Q: What is the target, and where does the binder sit?

A: It is an Asgard group protein containing an AsnC/Lrp transcription regulator ligand binding domain, and the sequence may cover just one domain. The binder is a nanobody, modelled against a site where helix and strand lie side by side. All structures and binding effects here come from prediction, not from laboratory measurement.

Q: Here is the target sequence: MIKGLMVIKAEAGRWKAVVEELRKLKKIKSISTLAGIYDLLVEIQVNEMEELNEIMLEKIDRIEGIINTNTFIVLKDYK

And here is the starting nanobody, numbered sequentially along its chain: EVQLVESGGGLVEAGGSLRLSCVASGLVVLIHGMAWFRQVPGQEREFVSHIRWYRDSTYYADSVKGRFTISRDNAKNAMYLQMNELKPDDTAVYYCAASNGRIRNPGDASLYNFWGQGTQVTVSS

Structure prediction before any mutation:
Amino acid sequence: MIKGLMVIKAEAGRWKAVVEELRKLKKIKSISTLAGIYDLLVEIQVNEMEELNEIMLEKIDRIEGIINTNTFIVLKDYK
Amino acid sequence: EVQLVESGGGLVEAGGSLRLSCVASGLVVLIHGMAWFRQVPGQEREFVSHIRWYRDSTYYADSVKGRFTISRDNAKNAMYLQMNELKPDDTAVYYCAASNGRIRNPGDASLYNFWGQGTQVTVSS
Repeated sequence: MIKGLMVIKAEAGRWKAVVEELRKLKKIKSISTLAGIYDLLVEIQVNEMEELNEIMLEKIDRIEGIINTNTFIVLKDYK
Repeated sequence: EVQLVESGGGLVEAGGSLRLSCVASGLVVLIHGMAWFRQVPGQEREFVSHIRWYRDSTYYADSVKGRFTISRDNAKNAMYLQMNELKPDDTAVYYCAASNGRIRNPGDASLYNFWGQGTQVTVSS
């Protein structure tokens, strides 16, 4: 199980449309709105690294209204 | 994390050609796009070209359009810059850069997370 976290900066007034496109993607486990320099936090869980690349590069990258993203691979969760 | 190493710089006469290479290693799955920047001492880094890592989408600064071609070889984790019709104004240290996310404005150097140490290109007249 591979967990990715992605922060998204959306164009002004476009974050709702971005959320609606993200909700169509099955491997996204959560979408959170943020107060800060990014607008959204997305949690992605996949079985293989190639699947994470497909979601990021083929699906999320095609969504209109995104200015920038940054992706992180979770190495360890602490409870 | 991600390490970037440039090569292929050198001294060339005006009108000549050089091919720069950048090889990525480490957590290369984090790379969404790669770019070339260049810098003359005392100036800010200038955007040269950008390529998306898993798509054939390229961008060029106006000053290099038609003369430079960016390309990639994902099997080798490598990016290339073919520089033709070189001019003295192309003299600079060329840096390889990579981002861990989508970038709307590829010319904004602050959006790139990983950088090489640079390779010198000198174009004599």

Which residues meet?

A: The target's helical side includes M49, N53, M56, L57, E58, D61 and R62. Loop residue I66 leads into a strand running from I67 to I73, with E11 on a nearby loop. The nanobody brings V29, L30 and H32 from CDR1, R52, Y54 and R55 from CDR2, and N100, R102, R104 and L111 from CDR3.

Q: The first round makes R104L in the nanobody's CDR3. What happens?

A: The predicted effect is neutral, so the starting design remains the running best. R104 forms a salt bridge with the target's E11 and hydrogen bonds along I66 to N68. Leucine cannot form that bridge, but the mutant has no reliable placement, so contacts cannot explain the tie.

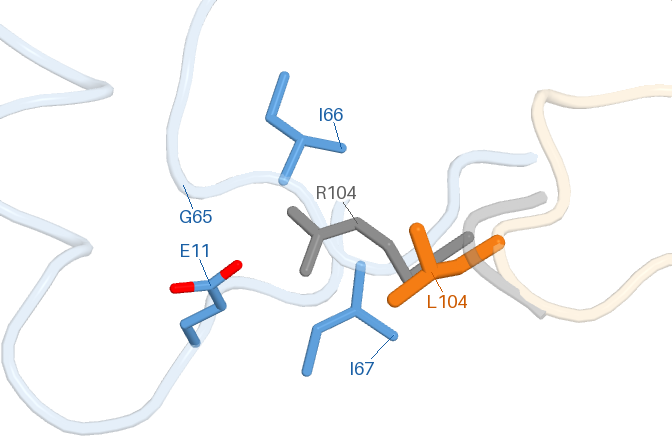
R104L is shown near target E11, I66 and I67, with the old side chain gray, the new one orange and target residues blue. Each close-up shows one of several predicted models, with close polar atoms joined by dashes; a bond that most other predictions lack is treated as absent in the text.

Q: What about G101F, in the same loop?

A: Its predicted effect is negative, and it is dropped. G101 only grazes the target's T69 and N70. A phenyl ring may crowd the strand or restrict the loop's backbone, though the mutant's position is too uncertain to tell.

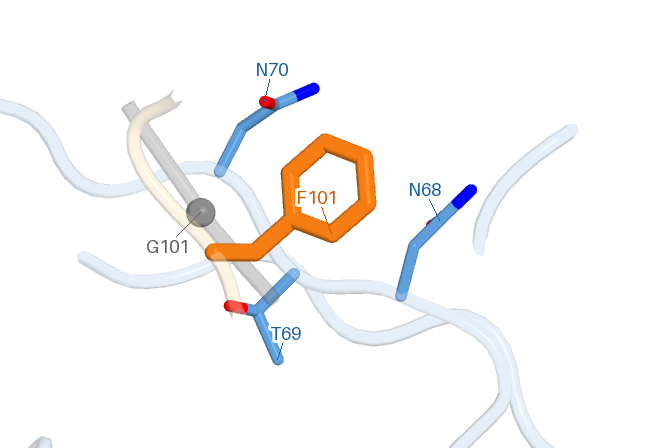
G101F is shown with target N68, T69 and N70.

Q: And R102Y, one position along?

A: The predicted effect is strongly positive, making this the running best. Arginine hydrogen bonds to the target backbone at D61 and I63. Tyrosine gives up those bonds but keeps the backbone pairing with T69, still rests against D61 and I66, and reaches I67. The nanobody's R104 also settles against E11. A broad ring probably fits this partly nonpolar patch better than a flexible, charged chain.

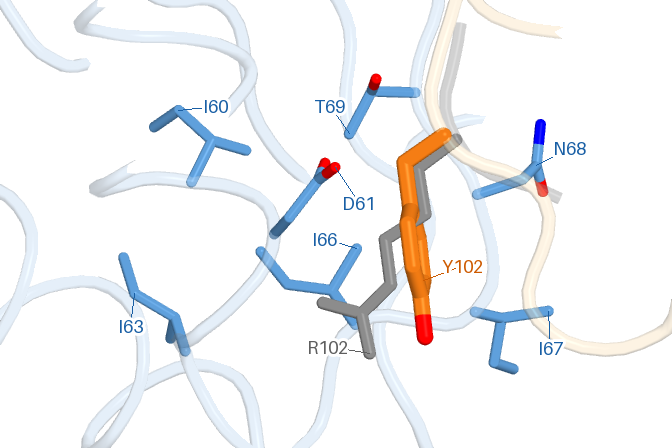
R102Y is shown among target D61, I63, I66, I67 and T69.

Q: How does Y102S compare with that?

A: It has a large negative predicted effect, so tyrosine stays. Serine keeps the T69 pairing and hydrogen bonds to the target's D61, but leaves I66 and I67. The nanobody's H32 loses its bond to D61, while R104 trades E11 for the backbone of D61 and I63. These new polar contacts apparently cannot replace the ring.

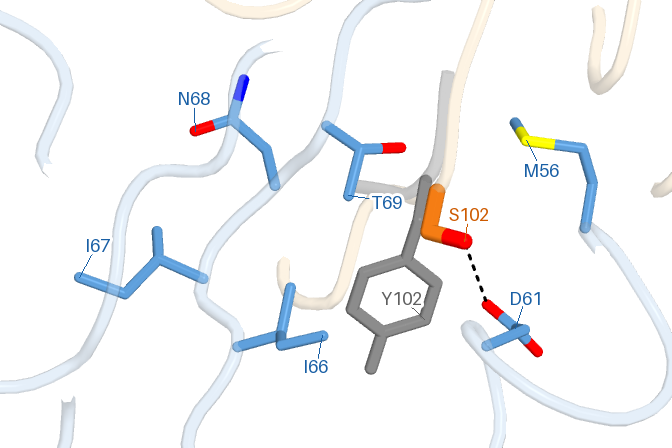
Y102S is shown with target D61, I66, I67 and T69.

Q: What does Y102Q do?

A: The predicted effect is again strongly negative. Glutamine is longer than serine, yet lacks the flat surface that tyrosine lays against the target's I66 and I67. That explanation is tentative, because the mutant cannot be placed with confidence.

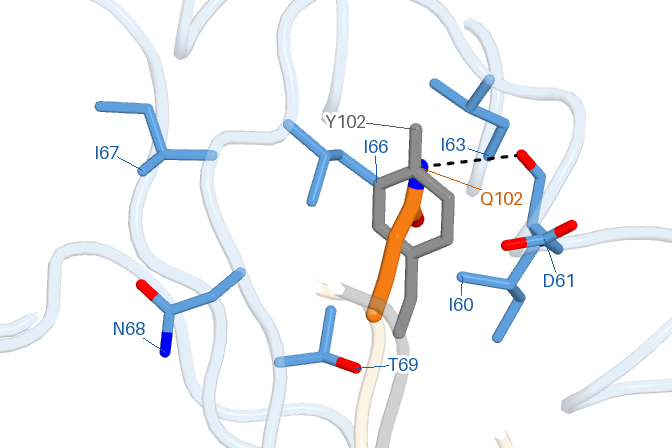
Y102Q is shown with target D61, I66, I67 and T69.

Q: Next is L111I, further along CDR3.

A: That brings a large negative predicted effect and is discarded. L111 merely brushes the target's N68, and the mutant has no dependable placement, so contacts do not explain the loss. Isoleucine branches nearer the backbone, which might disturb the loop's shape.

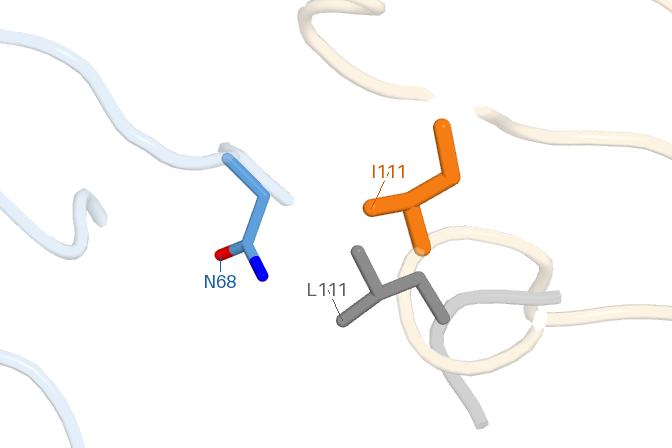
L111I is shown beside target N68.

Q: In CDR2, what comes of Y54H?

A: The predicted effect is neutral, and the running best is unchanged. Tyrosine lies against N53 and L57 on the target helix, whereas the smaller histidine keeps only L57. The N53 contact seems to add little.

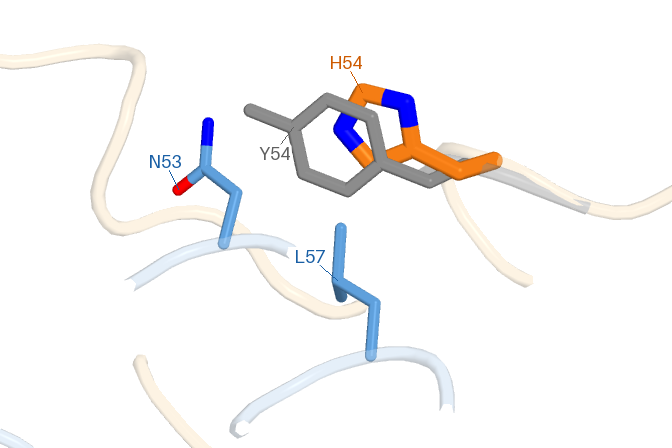
Y54H is shown with target N53 and L57.

Q: And N100A, back in CDR3?

A: The prediction is essentially level, so N100 is retained. Alanine loses the hydrogen bond and side-chain contact with the target's N70 but preserves backbone bonding to T71. Elsewhere, the nanobody's R55 comes against the target's R62. The tie suggests that position 100 works mainly through its backbone.

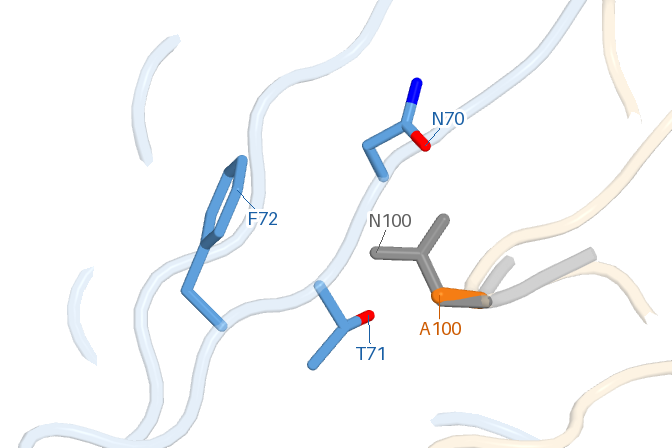
N100A is shown along target N70, T71 and F72.

Q: How does Y102D fare?

A: Its predicted effect is strongly negative. Aspartate removes the ring from the target's I66 and I67 and would put a negative charge near D61. Either could hurt, but without a trustworthy placement the cause is uncertain.

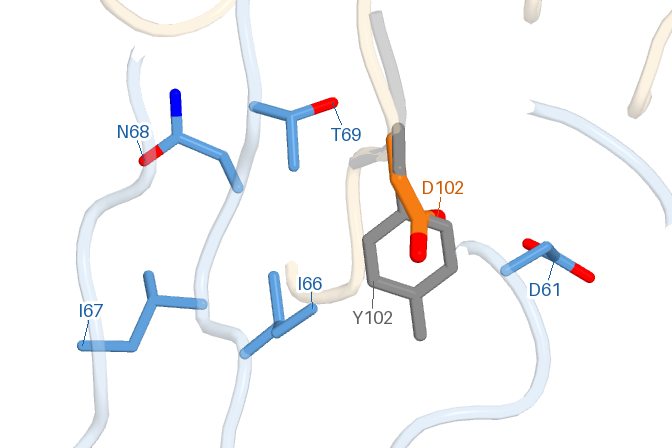
Y102D is shown with target D61, I66, I67 and T69.

Q: What about G101D?

A: Here the predicted effect is large and negative, and glycine stays. Glycine's light touch on the target's T69 and N70 gives way to no clearly defined arrangement. Since both phenylalanine and aspartate do worse, this position may need glycine's small size or backbone freedom.

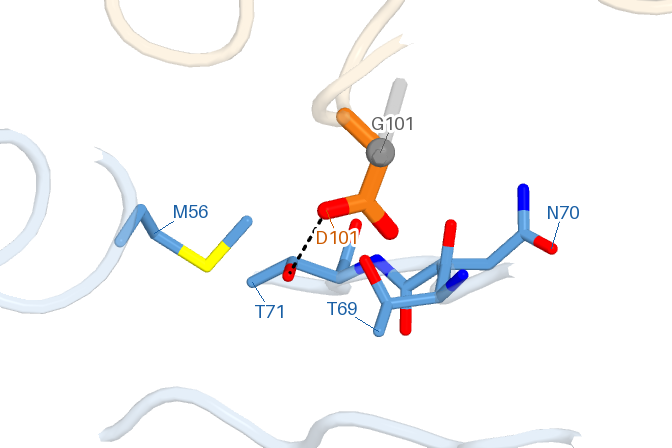
G101D is shown near target M56, T69, N70 and T71.

Q: Now Y54G, in CDR2.

A: The predicted effect is positive, and the running best becomes R102Y+Y54G. The ring's contacts with the target's N53 and L57 shrink to a faint touch on L57 and E58, while the nanobody's H32 gains a hydrogen bond to the backbone of M56. As histidine changes little, removing the ring altogether may be what lets the loops settle against the helix.

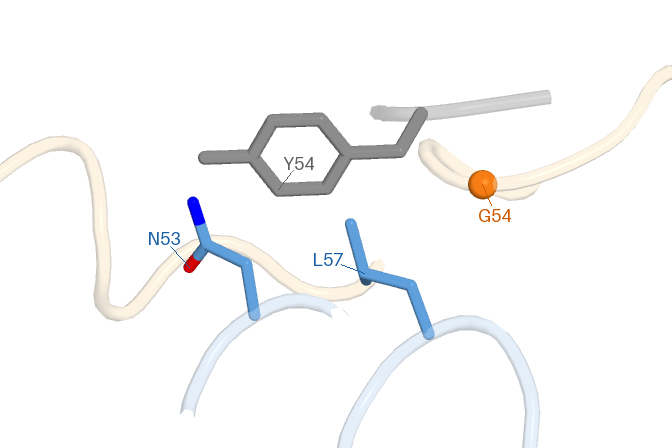
Y54G is shown with target N53 and L57.

Q: What does H32L do in CDR1?

A: It has a negative predicted effect and is not kept. Histidine touches the target's L57 and hydrogen bonds to D61 and the M56 backbone. Leucine rests against M56 and L57, but its side chain cannot make those bonds, which probably costs more than the nonpolar contact returns.

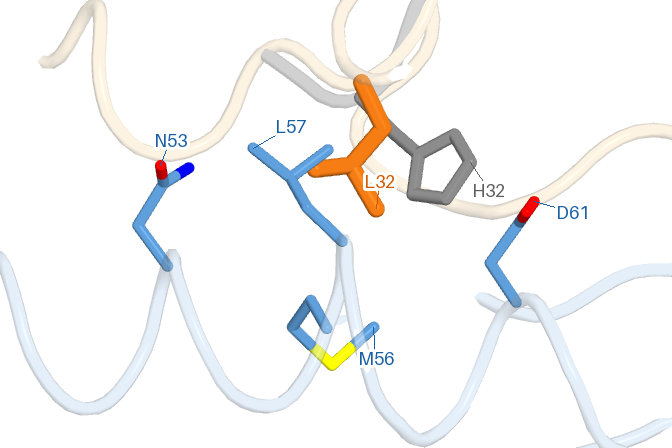
H32L is shown with target M56, L57 and D61.

Q: And H32I?

A: Its predicted effect is negative too. Isoleucine likewise meets the target's M56 and L57 without the hydrogen bonds. Differently shaped nonpolar side chains give the same result, suggesting that histidine's polar ring matters here.

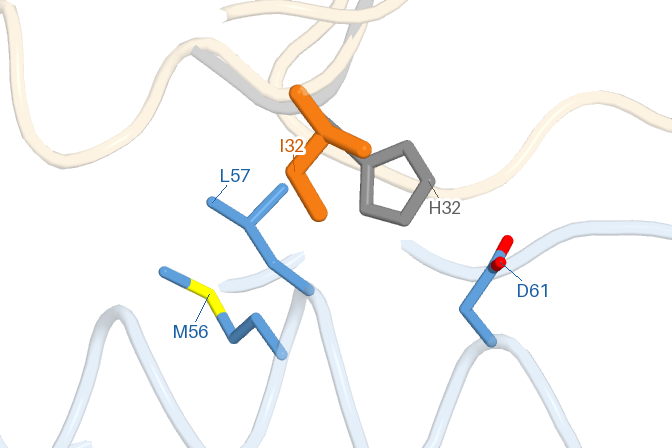
H32I is shown with target M56, L57 and D61.

Q: What follows from L30A, also in CDR1?

A: A negative predicted effect, so leucine remains. L30 lies against T71 and I73 on the target strand, while alanine holds no lasting contact. The nanobody's R52 gains contact with D61, and Y102 with T69, but these apparently do not compensate for the lost nonpolar bulk.

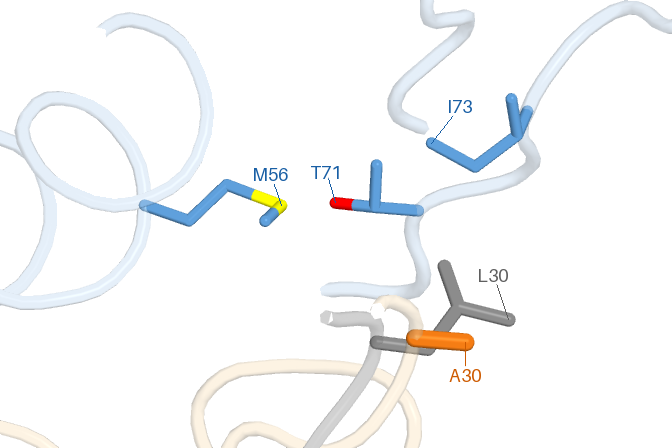
L30A is shown with target M56, T71 and I73.

Q: How about R55G, in CDR2?

A: The predicted effect is positive, so the running best is now R102Y+Y54G+R55G. R55 touches the target's D61 but sits near R62, another positive charge. Glycine only skims E58 and R62. CDR1 gains strand contacts, V29 with I73, L30 with F72, and H32 through a hydrogen bond to T71. H32's bond to M56 and R52's salt bridge with D61 both disappear. Relief of repulsion and a closer CDR1 fit plausibly outweigh those losses.

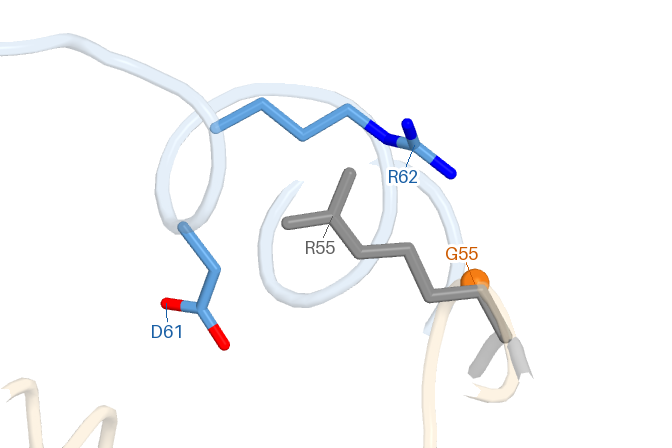
R55G is shown with target D61 and R62.

Q: What does the reversion Y102R do in this background?

A: The predicted effect is negative, and tyrosine is kept. Arginine recovers its bonds to the target backbone at D61 and I63 but loses I67, and the nanobody's L30 leaves F72. G55 and R104 gain backbone hydrogen bonds to E58 and N68, and H32 leans on T71. Even so, the ring's fit seems to count for more.

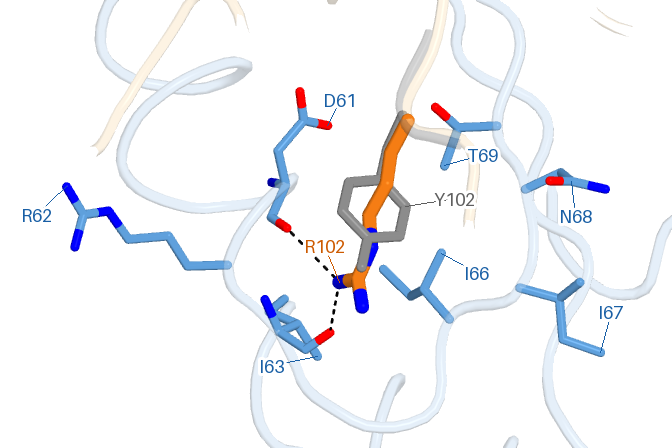
Y102R is shown among target D61, I63, I66, I67 and T69.

Q: And R104Y?

A: Negative is the predicted effect, so R104 stays. Tyrosine retains contact and backbone pairing with the target's I67 but loses E11, salt bridge included, and the nanobody's L30 slips off F72. The lost charge pair may contribute, but leucine ties in the starting design without being able to form it, so ring shape or the changed background may also matter.

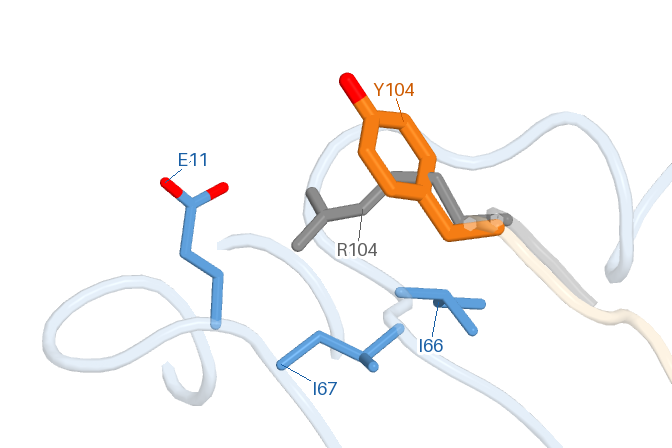
R104Y is shown with target E11, I66 and I67.

Q: What happens with L30R?

A: The predicted effect is strongly negative. Leucine nestles against the target's T71, F72 and I73. Arginine turns to the helix instead, touching L57 and hydrogen bonding to N53, while the nanobody's H32 and N100 each lose a hydrogen bond to T71. Together with alanine, this suggests that position 30 needs a sizeable nonpolar side chain to hold CDR1 on the strand.

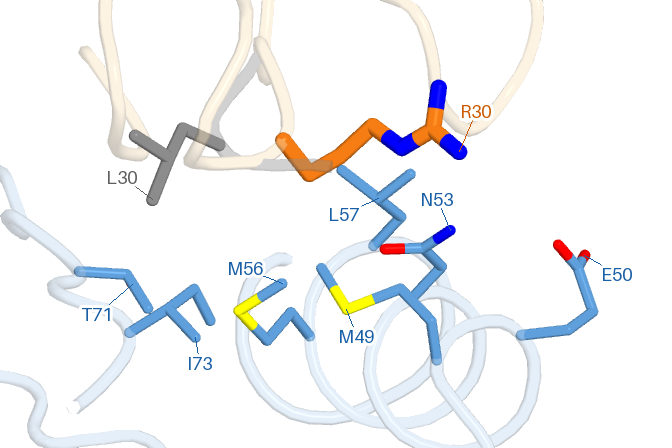
L30R is shown with target N53, L57, T71 and I73.

Q: Which design is best overall?

A: R102Y+Y54G+R55G, with a confidently modelled interface and a large positive predicted effect relative to the start.

Its sequence is: EVQLVESGGGLVEAGGSLRLSCVASGLVVLIHGMAWFRQVPGQEREFVSHIRWGGDSTYYADSVKGRFTISRDNAKNAMYLQMNELKPDDTAVYYCAASNGYIRNPGDASLYNFWGQGTQVTVSS

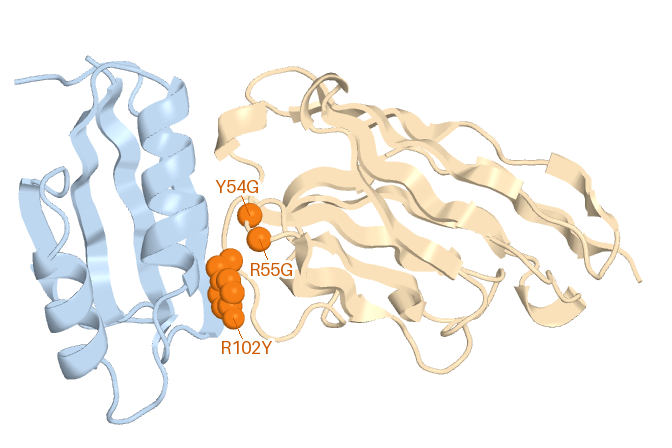
The whole final complex is shown with the target pale blue, the binder pale orange and the side chains that differ from the start as orange spheres.

Q: So what does this target want from a binder?

A: The predictions favor a CDR3 that pairs its backbone with the target strand, through binder positions 100, 102 and 104 to T71, T69 and I67. The clearest side-chain preference is tyrosine at 102, against the target's D61, I66 and I67. Glycine at 101 and leucine at 111 are best preserved despite their sparse contacts. Position 100 tolerates alanine, and arginine at 104 is favored over tyrosine, though its bridge to E11 is not shown to be essential.

In CDR1, they favor leucine at 30 against the target's T71 to I73, and histidine at 32 bonding to D61 and T71. The binder's V29 meets M49 and I73, and its W53 meets L57, but neither is varied. In CDR2, glycines at 54 and 55 are preferred beside the helix.

The predictions argue against serine, glutamine, aspartate or arginine at 102, added bulk at 101, a short or charged residue at 30, aliphatic replacements at 32, and probably positive charge facing the target's R62.